Student: How does this 91-residue minibinder sit on its target, the bacterial protein PhnG (alpha-D-ribose 1-methylphosphonate 5-triphosphate synthase subunit)?

Target: MKPDSDMKAPMDRQTRARKEWMGVLARTGTESLEAAYARLDPEPRYEHLRPPEVGMAMVRARAEARGERFNLGEMTMCRCSVRLADGSVGHGFVAGRDARHAELAALFDALLQDPESGPALRRAVIDPLSAALDKGRRERAAKTAATRVNFFTMVRGQD

Starting design: GLFGDDFDSLEEVMEYLLDPIEDALRFKWAYSDLGSDYEIDLIFKGDRVTIVISIKEAGRVKGQASATSLIRDAPATLDRLAEEALIKYHQ

The predicted pose of the binder on its target:
């Protein structure tokens, strides 16, 4: 048996899929996630490993060519971690201060990892939400181009 | 233009990079210790950006990755650097 390791081992399919659904969960509004939660049967049993907590993530940007600098500062993020009865752990990390959003994102992240039920859940919940996000992004991009507005949607708690 | 021919303003660049940046932050938080800090620095020069991703514990850098790429390619670069920084953090 010959080791095939190096420092750039490929990300496996499950990890890439998880990265994708975590992004969809984080960008989907809390109301839509509540609707998806209400349809779960049976209602999932879980506990908090990390109750929802607001924190900061540091992001800085600078434009050196002009001599003036643009700083994004710290982004406000809410984080939650849950554990299902089977031991699966889910993480939610969402922009802003919405504790319920972070909790639901963590819950769905955990549920989606189940090899038996996860694929069906992904098709029922993640795929439609992803499509809705793609449509919304295209509409916002088209509106921005048409109006040339100064658009500032990323930074929360900007200096 | 200031950001090459693809972008008219910093706002347009940041709108393009918003989701990739959040994804990188989320990926680190999903796979790291509670006590670590995560920093992303973006340094723009023309149509290029230098990206530095750092994972720190108690002010000490424990994992770091950086690269310079075209702004148009930055989403892929952010994704790769987040993974590389995390791999180094766990070494």
């Amino acid at each position: 048996m010959k080791p095939d390791s190096d420092m750039k081992a490929p990300m496996d399919r499950q990890t890439r899929a998880r990265k994708e659904w975590m992004g969809v969960l984080a960008r989907t509004g809390t109301e839509s996630l509540e609707a998806a939660y209400a349809r779960l049967d049976p209602e999932p049993r879980y506990e908090h490993l990390r109750p929802p907590e607001v924190g900061m993530a540091m992001v800085r940007a600078r434009a050196e060519a002009r001599g003036e600098r643009f700083n994004l500062g710290e982004m406000t993020m809410c984080r939650c971690s849950v554990r299902l009865a089977d031991g699966s752990v889910g993480h939610g990390f969402v922009a802003g201060r919405d504790a319920r959003h972070a909790e639901l994102a963590a819950l769905f992240d955990a549920l989606l990892q189940d090899p038996e039920s996860g694929p069906a859940l992904r098709r029922a919940v993640i795929d439609p939400l992803s499509a809705a996000l793609d449509k919304g992004r295209r509409e916002r991009a088209a509106k921005t181009a048409a109006t040339r507005v100064n658009f500032f949607t990323m930074v929360r708690g900007q200096d | 233009g200031l950001f090459g021919d693809d972008f008219d303003s910093l706002e347009e660049v940041m709108e393009y990079l918003l989701d990739p940046i959040e994804d990188a932050l989320r990926f680190k938080w999903a796979y790291s210790d509670l006590g670590s800090d995560y920093e992303i620095d973006l340094i723009f020069k023309g149509d290029r950006v230098t990206i530095v991703i750092s994972i720190k514990e108690a002010g000490r850098v424990k994992g770091q990755a950086s690269a310079t790429s075209l702004i148009r390619d930055a989403p892929a670069t952010l994704d790769r650097l987040a993974e590389e920084a995390l791999i180094k953090y766990h070494q």

Tutor: The binder's first strand pairs with the target strand running from Met58 to Arg62. Its first helix lies across the target's sheet and reaches the helix carrying Lys19, Met22 and Arg27. Every structure and binding change here is a computational prediction, not an observation. We compare each variant with the template, the best design so far.

Student: Take methionine 14 to tryptophan and phenylalanine 44 to tryptophan. Met14 touches target Leu72, while Phe44 pairs with the target strand and touches its Ala63. Would the binder hold on more firmly?

Tutor: No, less firmly, the model says. Trp14 meets target Phe151 instead, and Trp44 reaches target Ala61 and Phe70, but the binder shifts and its Phe3 leaves target Ala63. The larger rings may crowd this end.

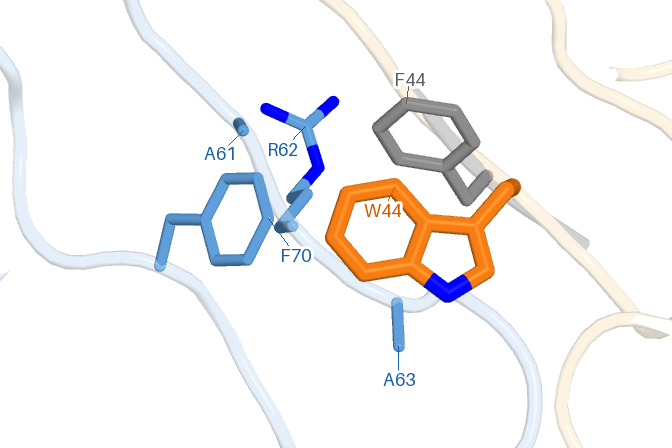
Phenylalanine 44 to tryptophan near target Ala61, Ala63 and Phe70, with the old side chain gray, the new one orange and the target blue. These views use one predicted model apiece and draw its polar contacts as dashes; the text goes by what most predictions agree on, which may be fewer bonds.

Student: What about aspartate 23 to glutamate and arginine 26 to valine? Asp23 forms a salt bridge with target Arg27, and Arg26 rests on target Met22, Ala26 and Phe93. Is the interaction likely to be reinforced?

Tutor: No, it is predicted to be badly undermined. Both replacements only graze the target, the binder moves, and its Asp19 also loses target Arg27. Valine is probably too short to cover that patch, though either edit could contribute.

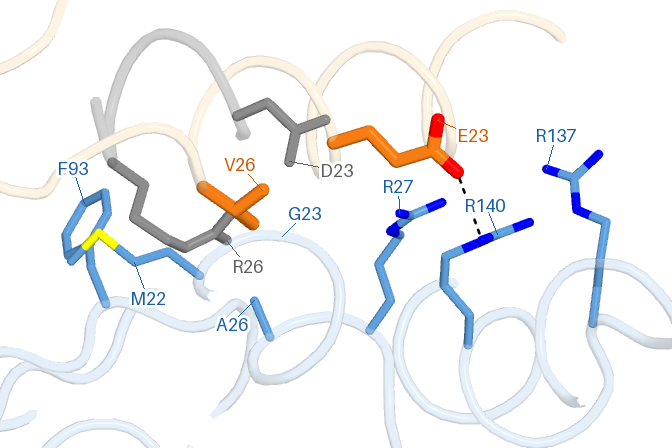
Arginine 26 to valine and aspartate 23 to glutamate, with target Met22, Ala26, Arg27 and Phe93.

Student: Ser32 grazes target Arg50 and Arg79, and Glu83 touches target Met11. Do serine 32 to valine and glutamate 83 to lysine reduce binding?

Tutor: Yes, predicted binding drops. Val32 adds nothing, Lys83 has no lasting contact, and the binder shifts off target Phe70 and Leu72. Extra positive charge may suit this arginine-rich target poorly.

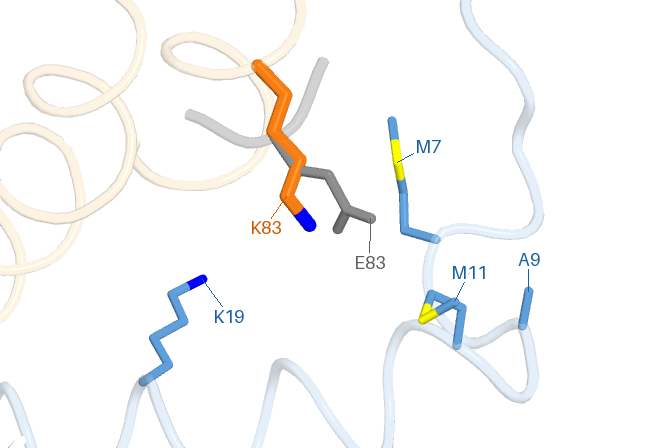
Glutamate 83 to lysine, with target Met7, Met11 and Lys19.

Student: Glu22 lies against target Met75, and Tyr38 brushes target Met58. With glutamate 22 to aspartate and tyrosine 38 to phenylalanine, is stronger binding predicted?

Tutor: No, it appears weaker. Asp22 trades Met75 for a salt bridge with target Arg27, and Phe38 pairs with Met58's backbone, but binder Leu25 leaves target Phe93. The lost packing may outweigh those polar gains.

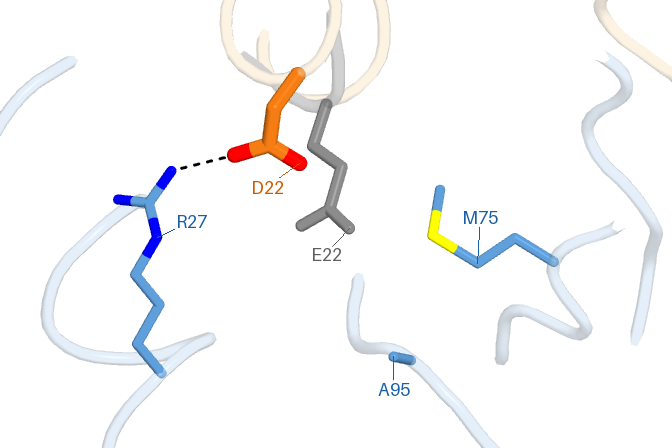
Glutamate 22 to aspartate, with target Arg27, Met75 and Ala95.

Student: Consider glutamate 15 to aspartate and tryptophan 29 to tyrosine. Glu15 has no lasting contact, and Trp29 sits on target Arg79 and Phe93. Would the grip be firmer?

Tutor: Yes, the predicted grip is firmer, and this becomes the template. Asp15 forms a salt bridge with target Arg148, while Tyr29 only brushes Arg79 and Phe93. The new charge pair may help, but the edits can't be separated.

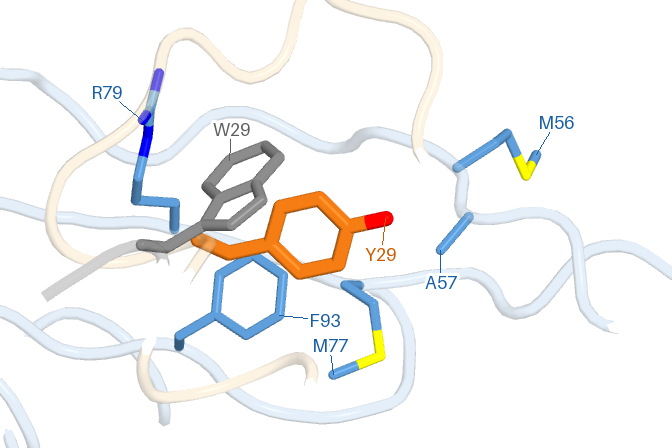
Tryptophan 29 to tyrosine, with target Ala57, Arg79 and Phe93.

Student: Tyr31 hydrogen-bonds to target Arg18 and touches target His91, and Leu34 grazes target Arg79. Are tyrosine 31 to leucine and leucine 34 to asparagine likely to reinforce the interaction?

Tutor: No, they likely undermine it. Leu31 keeps His91, and Asn34 only skims the surface. Leucine has no hydroxyl to offer Arg18, a plausible cost.

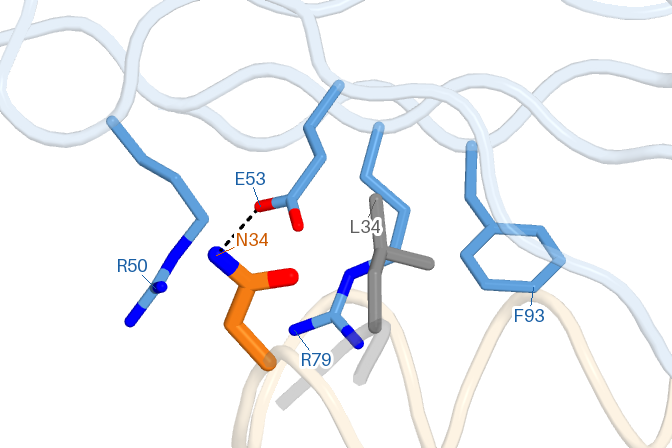
Leucine 34 to asparagine, with target Arg50, Glu53 and Arg79.

Student: Glu39 touches target Met58 and forms a salt bridge with target Arg60; Asp79 forms one with target Lys19. Do glutamate 39 to aspartate and aspartate 79 to leucine reduce binding?

Tutor: No, predicted binding holds, and the template stays. Both bridges vanish, but the binder shifts, bringing its Tyr29 onto target His91 and its Tyr31 onto target Thr15. That packing may compensate.

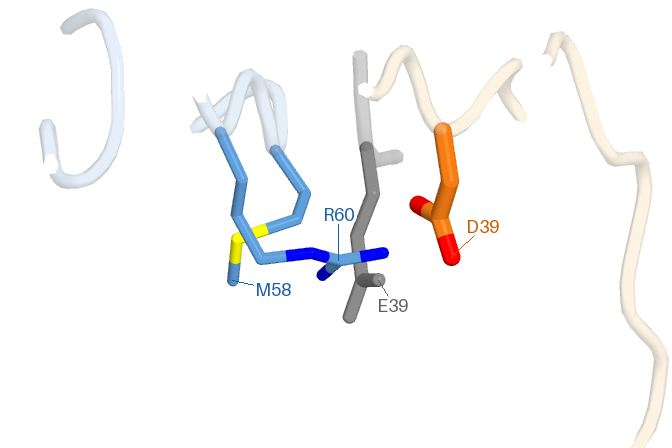
Glutamate 39 to aspartate, with target Met58 and Arg60.

Student: From those same Glu39 contacts and Phe44's strand pairing, do glutamate 39 to valine and phenylalanine 44 to arginine give stronger predicted binding?

Tutor: No, it appears far weaker. Arg44 keeps the backbone pairing, but Val39 hardly reaches the target, and binder Asp19 loses target Arg27 as the pose moves. Removing an acid and adding a base beside a strand carrying arginines is probably unfavorable.

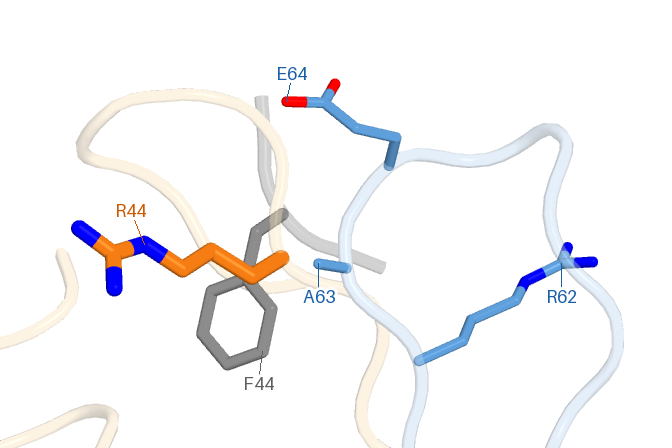
Phenylalanine 44 to arginine near target Arg62, Ala63 and Glu64, with the old binder overlaid on the new pose.

Student: Asp15 bridges to target Arg148, and Leu42 pairs with the target strand and touches its Ala61. Would aspartate 15 to glutamate and leucine 42 to phenylalanine make the hold firmer?

Tutor: Yes, firmer in the model, so this is the new template. Phe42 keeps the pairing and covers target Val59 as well as Ala61, plausibly filling a hydrophobic space better. The restored Glu15 has no lasting contact, but the binder shifts and its Asp19 and Glu22 take over Arg148.

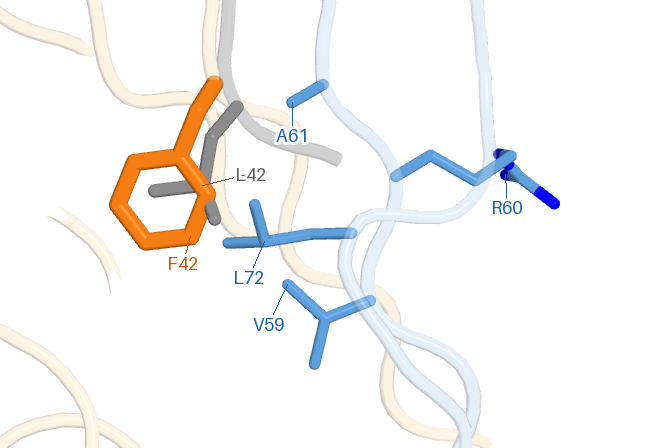
Leucine 42 to phenylalanine, with target Val59, Ala61 and Leu72.

Student: Tyr16 has no steady partner, while Glu22 touches target Met75 and Arg148. Are tyrosine 16 to tryptophan and glutamate 22 to leucine likely to reinforce things?

Tutor: No, they likely undermine binding. Trp16 finds no partner either, and Leu22 keeps Met75 but cannot form the salt bridge. Given the aspartate variant too, position 22 may need both length and charge.

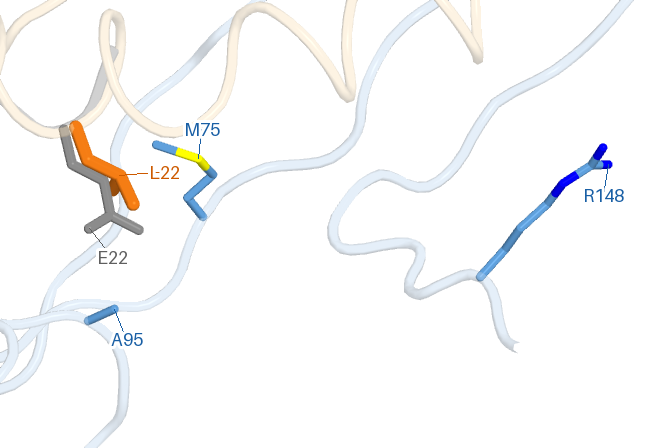
Glutamate 22 to leucine, with target Met75, Ala95 and Arg148.

Student: Neither Gly35 nor the binder's own Arg60 steadily touches the target. Do glycine 35 to aspartate and arginine 60 to glutamate reduce binding?

Tutor: No, computed binding is about the same, and the template stays. Neither acid engages the target, which probably explains it.

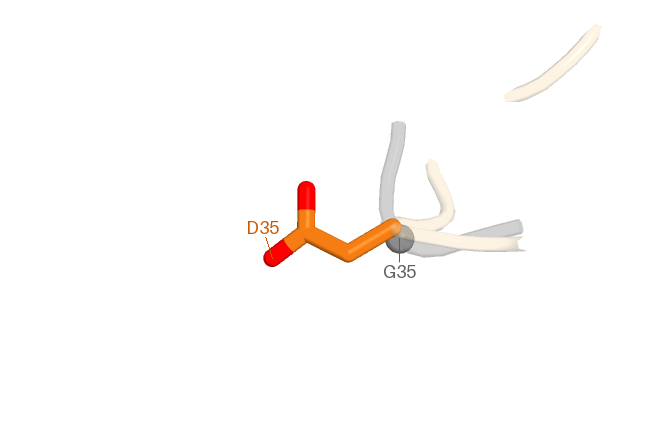
Glycine 35 to aspartate, with no target residue near enough to draw.

Student: Suppose glycine 35 to aspartate comes with aspartate 79 to serine, at the bridge to target Lys19. Is stronger binding predicted?

Tutor: No, it appears much weaker. Ser79 hydrogen-bonds to Lys19, Asp35 now sits near the like-charged target Glu53, and binder Glu22 loses target Arg148. These costs may add up, but the contacts don't fully explain the drop, since earlier variants tolerate Asp35 or the loss of Asp79.

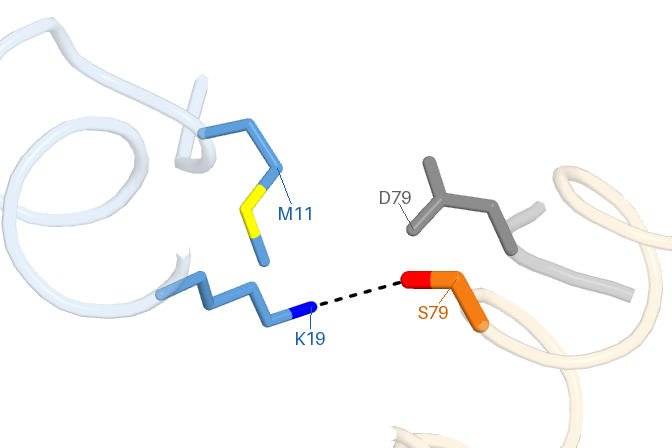
Aspartate 79 to serine, with target Met11 and Lys19.

Student: Met14 rests on target Leu72, and Arg26 on target Met22, Ala26 and Phe93. Would methionine 14 to phenylalanine and arginine 26 to lysine give a firmer hold?

Tutor: No, the predicted hold is far looser. The model cannot place this binder reliably, so there are no contacts to interpret. A ring at 14 may fit poorly, or lysine may miss arginine's broad, flat tip.

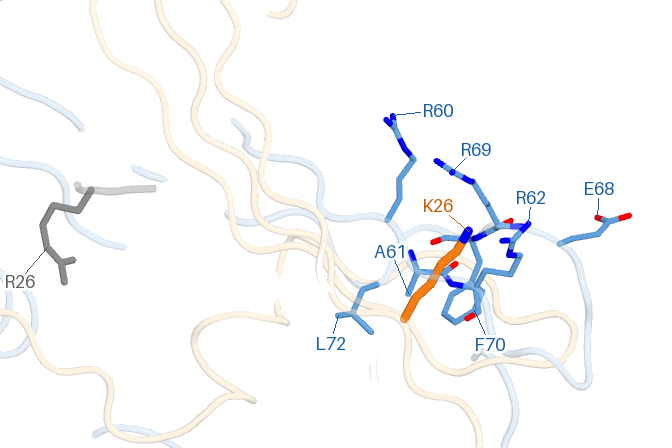
Arginine 26 to lysine, with the variant overlaid on the earlier pose and target Arg60, Arg62, Phe70 and Leu72 drawn.

Student: Leu25 sits on target Ala57 and Phe93, and Glu83 on target Met11. Are leucine 25 to valine and glutamate 83 to serine likely to reinforce the interaction?

Tutor: No, they likely undermine it severely, and no dependable pose emerges. Valine is shorter and less suited to helices, so it might leave a central gap, but the serine could matter too.

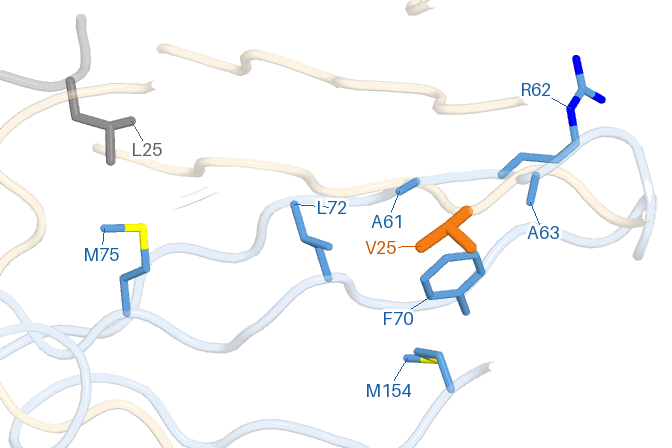
Leucine 25 to valine, with the variant overlaid on the earlier pose and target Ala61, Phe70, Leu72 and Met75 drawn.

Student: Arg26 packs close to the like-charged target Arg27, and Glu39 bridges to target Arg60. Do arginine 26 to aspartate and glutamate 39 to aspartate reduce binding?

Tutor: Yes, sharply in the prediction, with the pose left uncertain. An earlier variant tolerates Asp39, so suspicion falls on position 26, where arginine's packing may matter more than the repulsion.

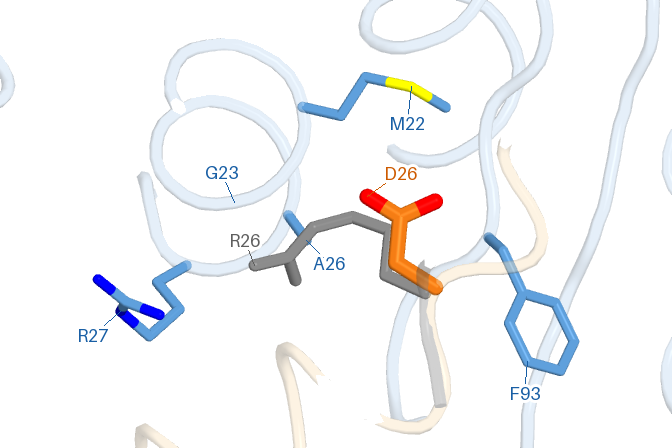
Arginine 26 to aspartate, with target Met22, Ala26, Arg27 and Phe93.

Student: Glu22 contacts target Met75 and Arg148, and His90 touches target Met7. Do glutamate 22 to aspartate and histidine 90 to glutamate give stronger predicted binding?

Tutor: No, it appears far weaker, again without a trustworthy pose. That fits a need for glutamate's reach at 22, though the other edit may share the blame.

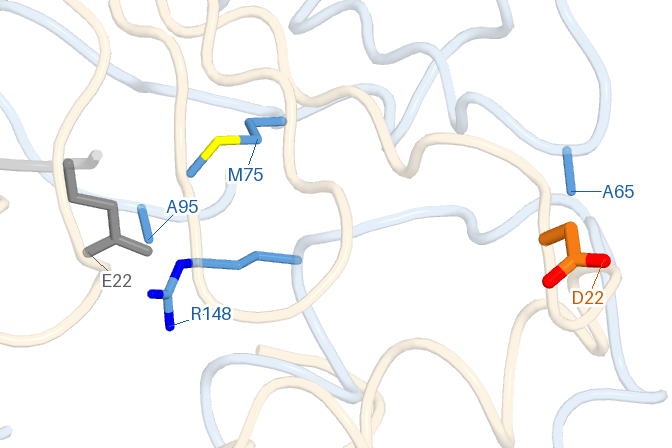
Glutamate 22 to aspartate, with the variant overlaid on the earlier pose and target Met75, Ala95 and Arg148 drawn.

Student: Phe27 lies on target Pro10, Met11 and Lys19, and Asp79 bridges to that lysine. Would phenylalanine 27 to glutamine and aspartate 79 to tryptophan tighten the grip?

Tutor: No, the modelled grip is much weaker. Gln27 loses contact while Trp79 settles on Met11 and Lys19. The binder shifts, and its Tyr29 loses the contacts it has in this template with target Arg50, Cys80 and Ser81. A ring at 79 apparently cannot stand in for the original pair.

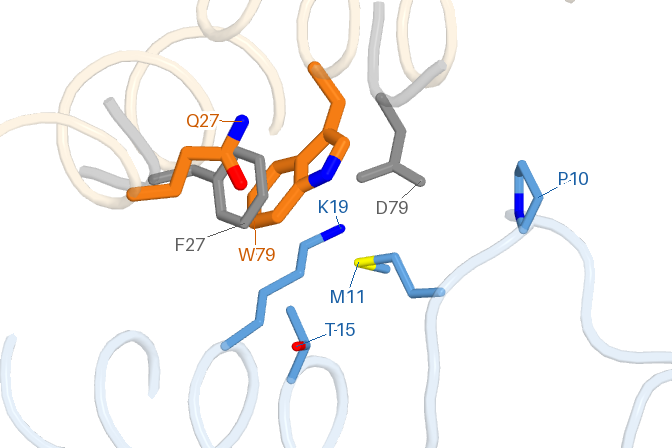
Aspartate 79 to tryptophan and phenylalanine 27 to glutamine, with target Pro10, Met11, Thr15 and Lys19.

Student: Lys28 has no lasting contact, and Ile87 touches target Met7. Are lysine 28 to methionine and isoleucine 87 to valine likely to reinforce the interaction?

Tutor: Yes, it is likely reinforced, and this becomes the template. Neither new residue steadily touches the target. Binder Tyr29 gains target Gly92 and binder Leu34 gains target Leu49 and Arg50, while the bridges to target Arg148 disappear. The benefit seems indirect, perhaps from shedding a positive charge, but the contacts don't settle it.

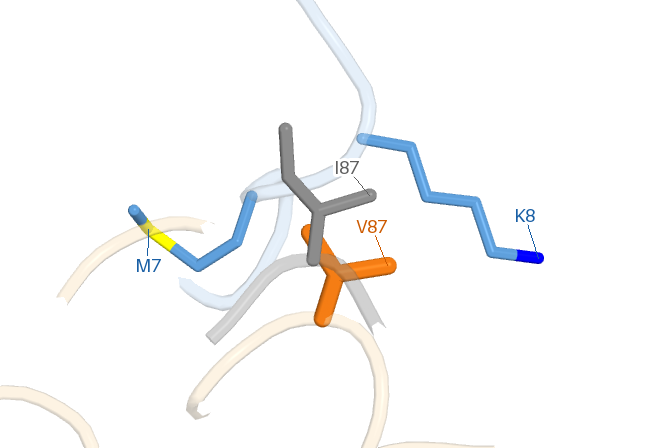
Isoleucine 87 to valine, with target Met7 and Lys8.

Student: Which design comes out best overall?

Tutor: That one, with a confidently modelled interface and far better predicted binding than the start. It carries tryptophan 29 to tyrosine, leucine 42 to phenylalanine, lysine 28 to methionine and isoleucine 87 to valine.

Final design: GLFGDDFDSLEEVMEYLLDPIEDALRFMYAYSDLGSDYEIDFIFKGDRVTIVISIKEAGRVKGQASATSLIRDAPATLDRLAEEALVKYHQ

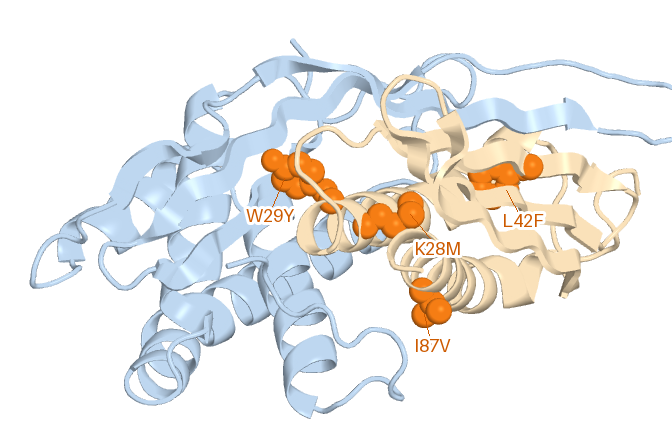
The whole final complex, with the target pale blue, the binder pale orange and side chains that differ from the start as orange spheres.

Student: So what does this target want from a binder?

Tutor: The predictions favor a strand, binder residues 38 to 44, paired with the target's backbone, with phenylalanine at 42 over target Val59 and Ala61. On the helix, they favor Leu25 and Arg26 against target Phe93, Phe27 against target Lys19, Tyr29 hydrogen-bonded to target Ser81, and Tyr31 to target Arg18. Glutamate suits position 22, over target Met75.

Acids complement the basic surface: binder Asp19 and Asp23 meet target Arg27, Glu39 and Asp41 meet target Arg60, and Asp79 meets target Lys19. Some bridges seem expendable, including those to target Arg148.

Because the edits come in pairs, single-position lessons remain inferences. Still, the predictions argue against replacing Arg26 or Glu22, shrinking Leu25, putting rings at 14 or tryptophan at 44, and adding positive charge at 44 or 83.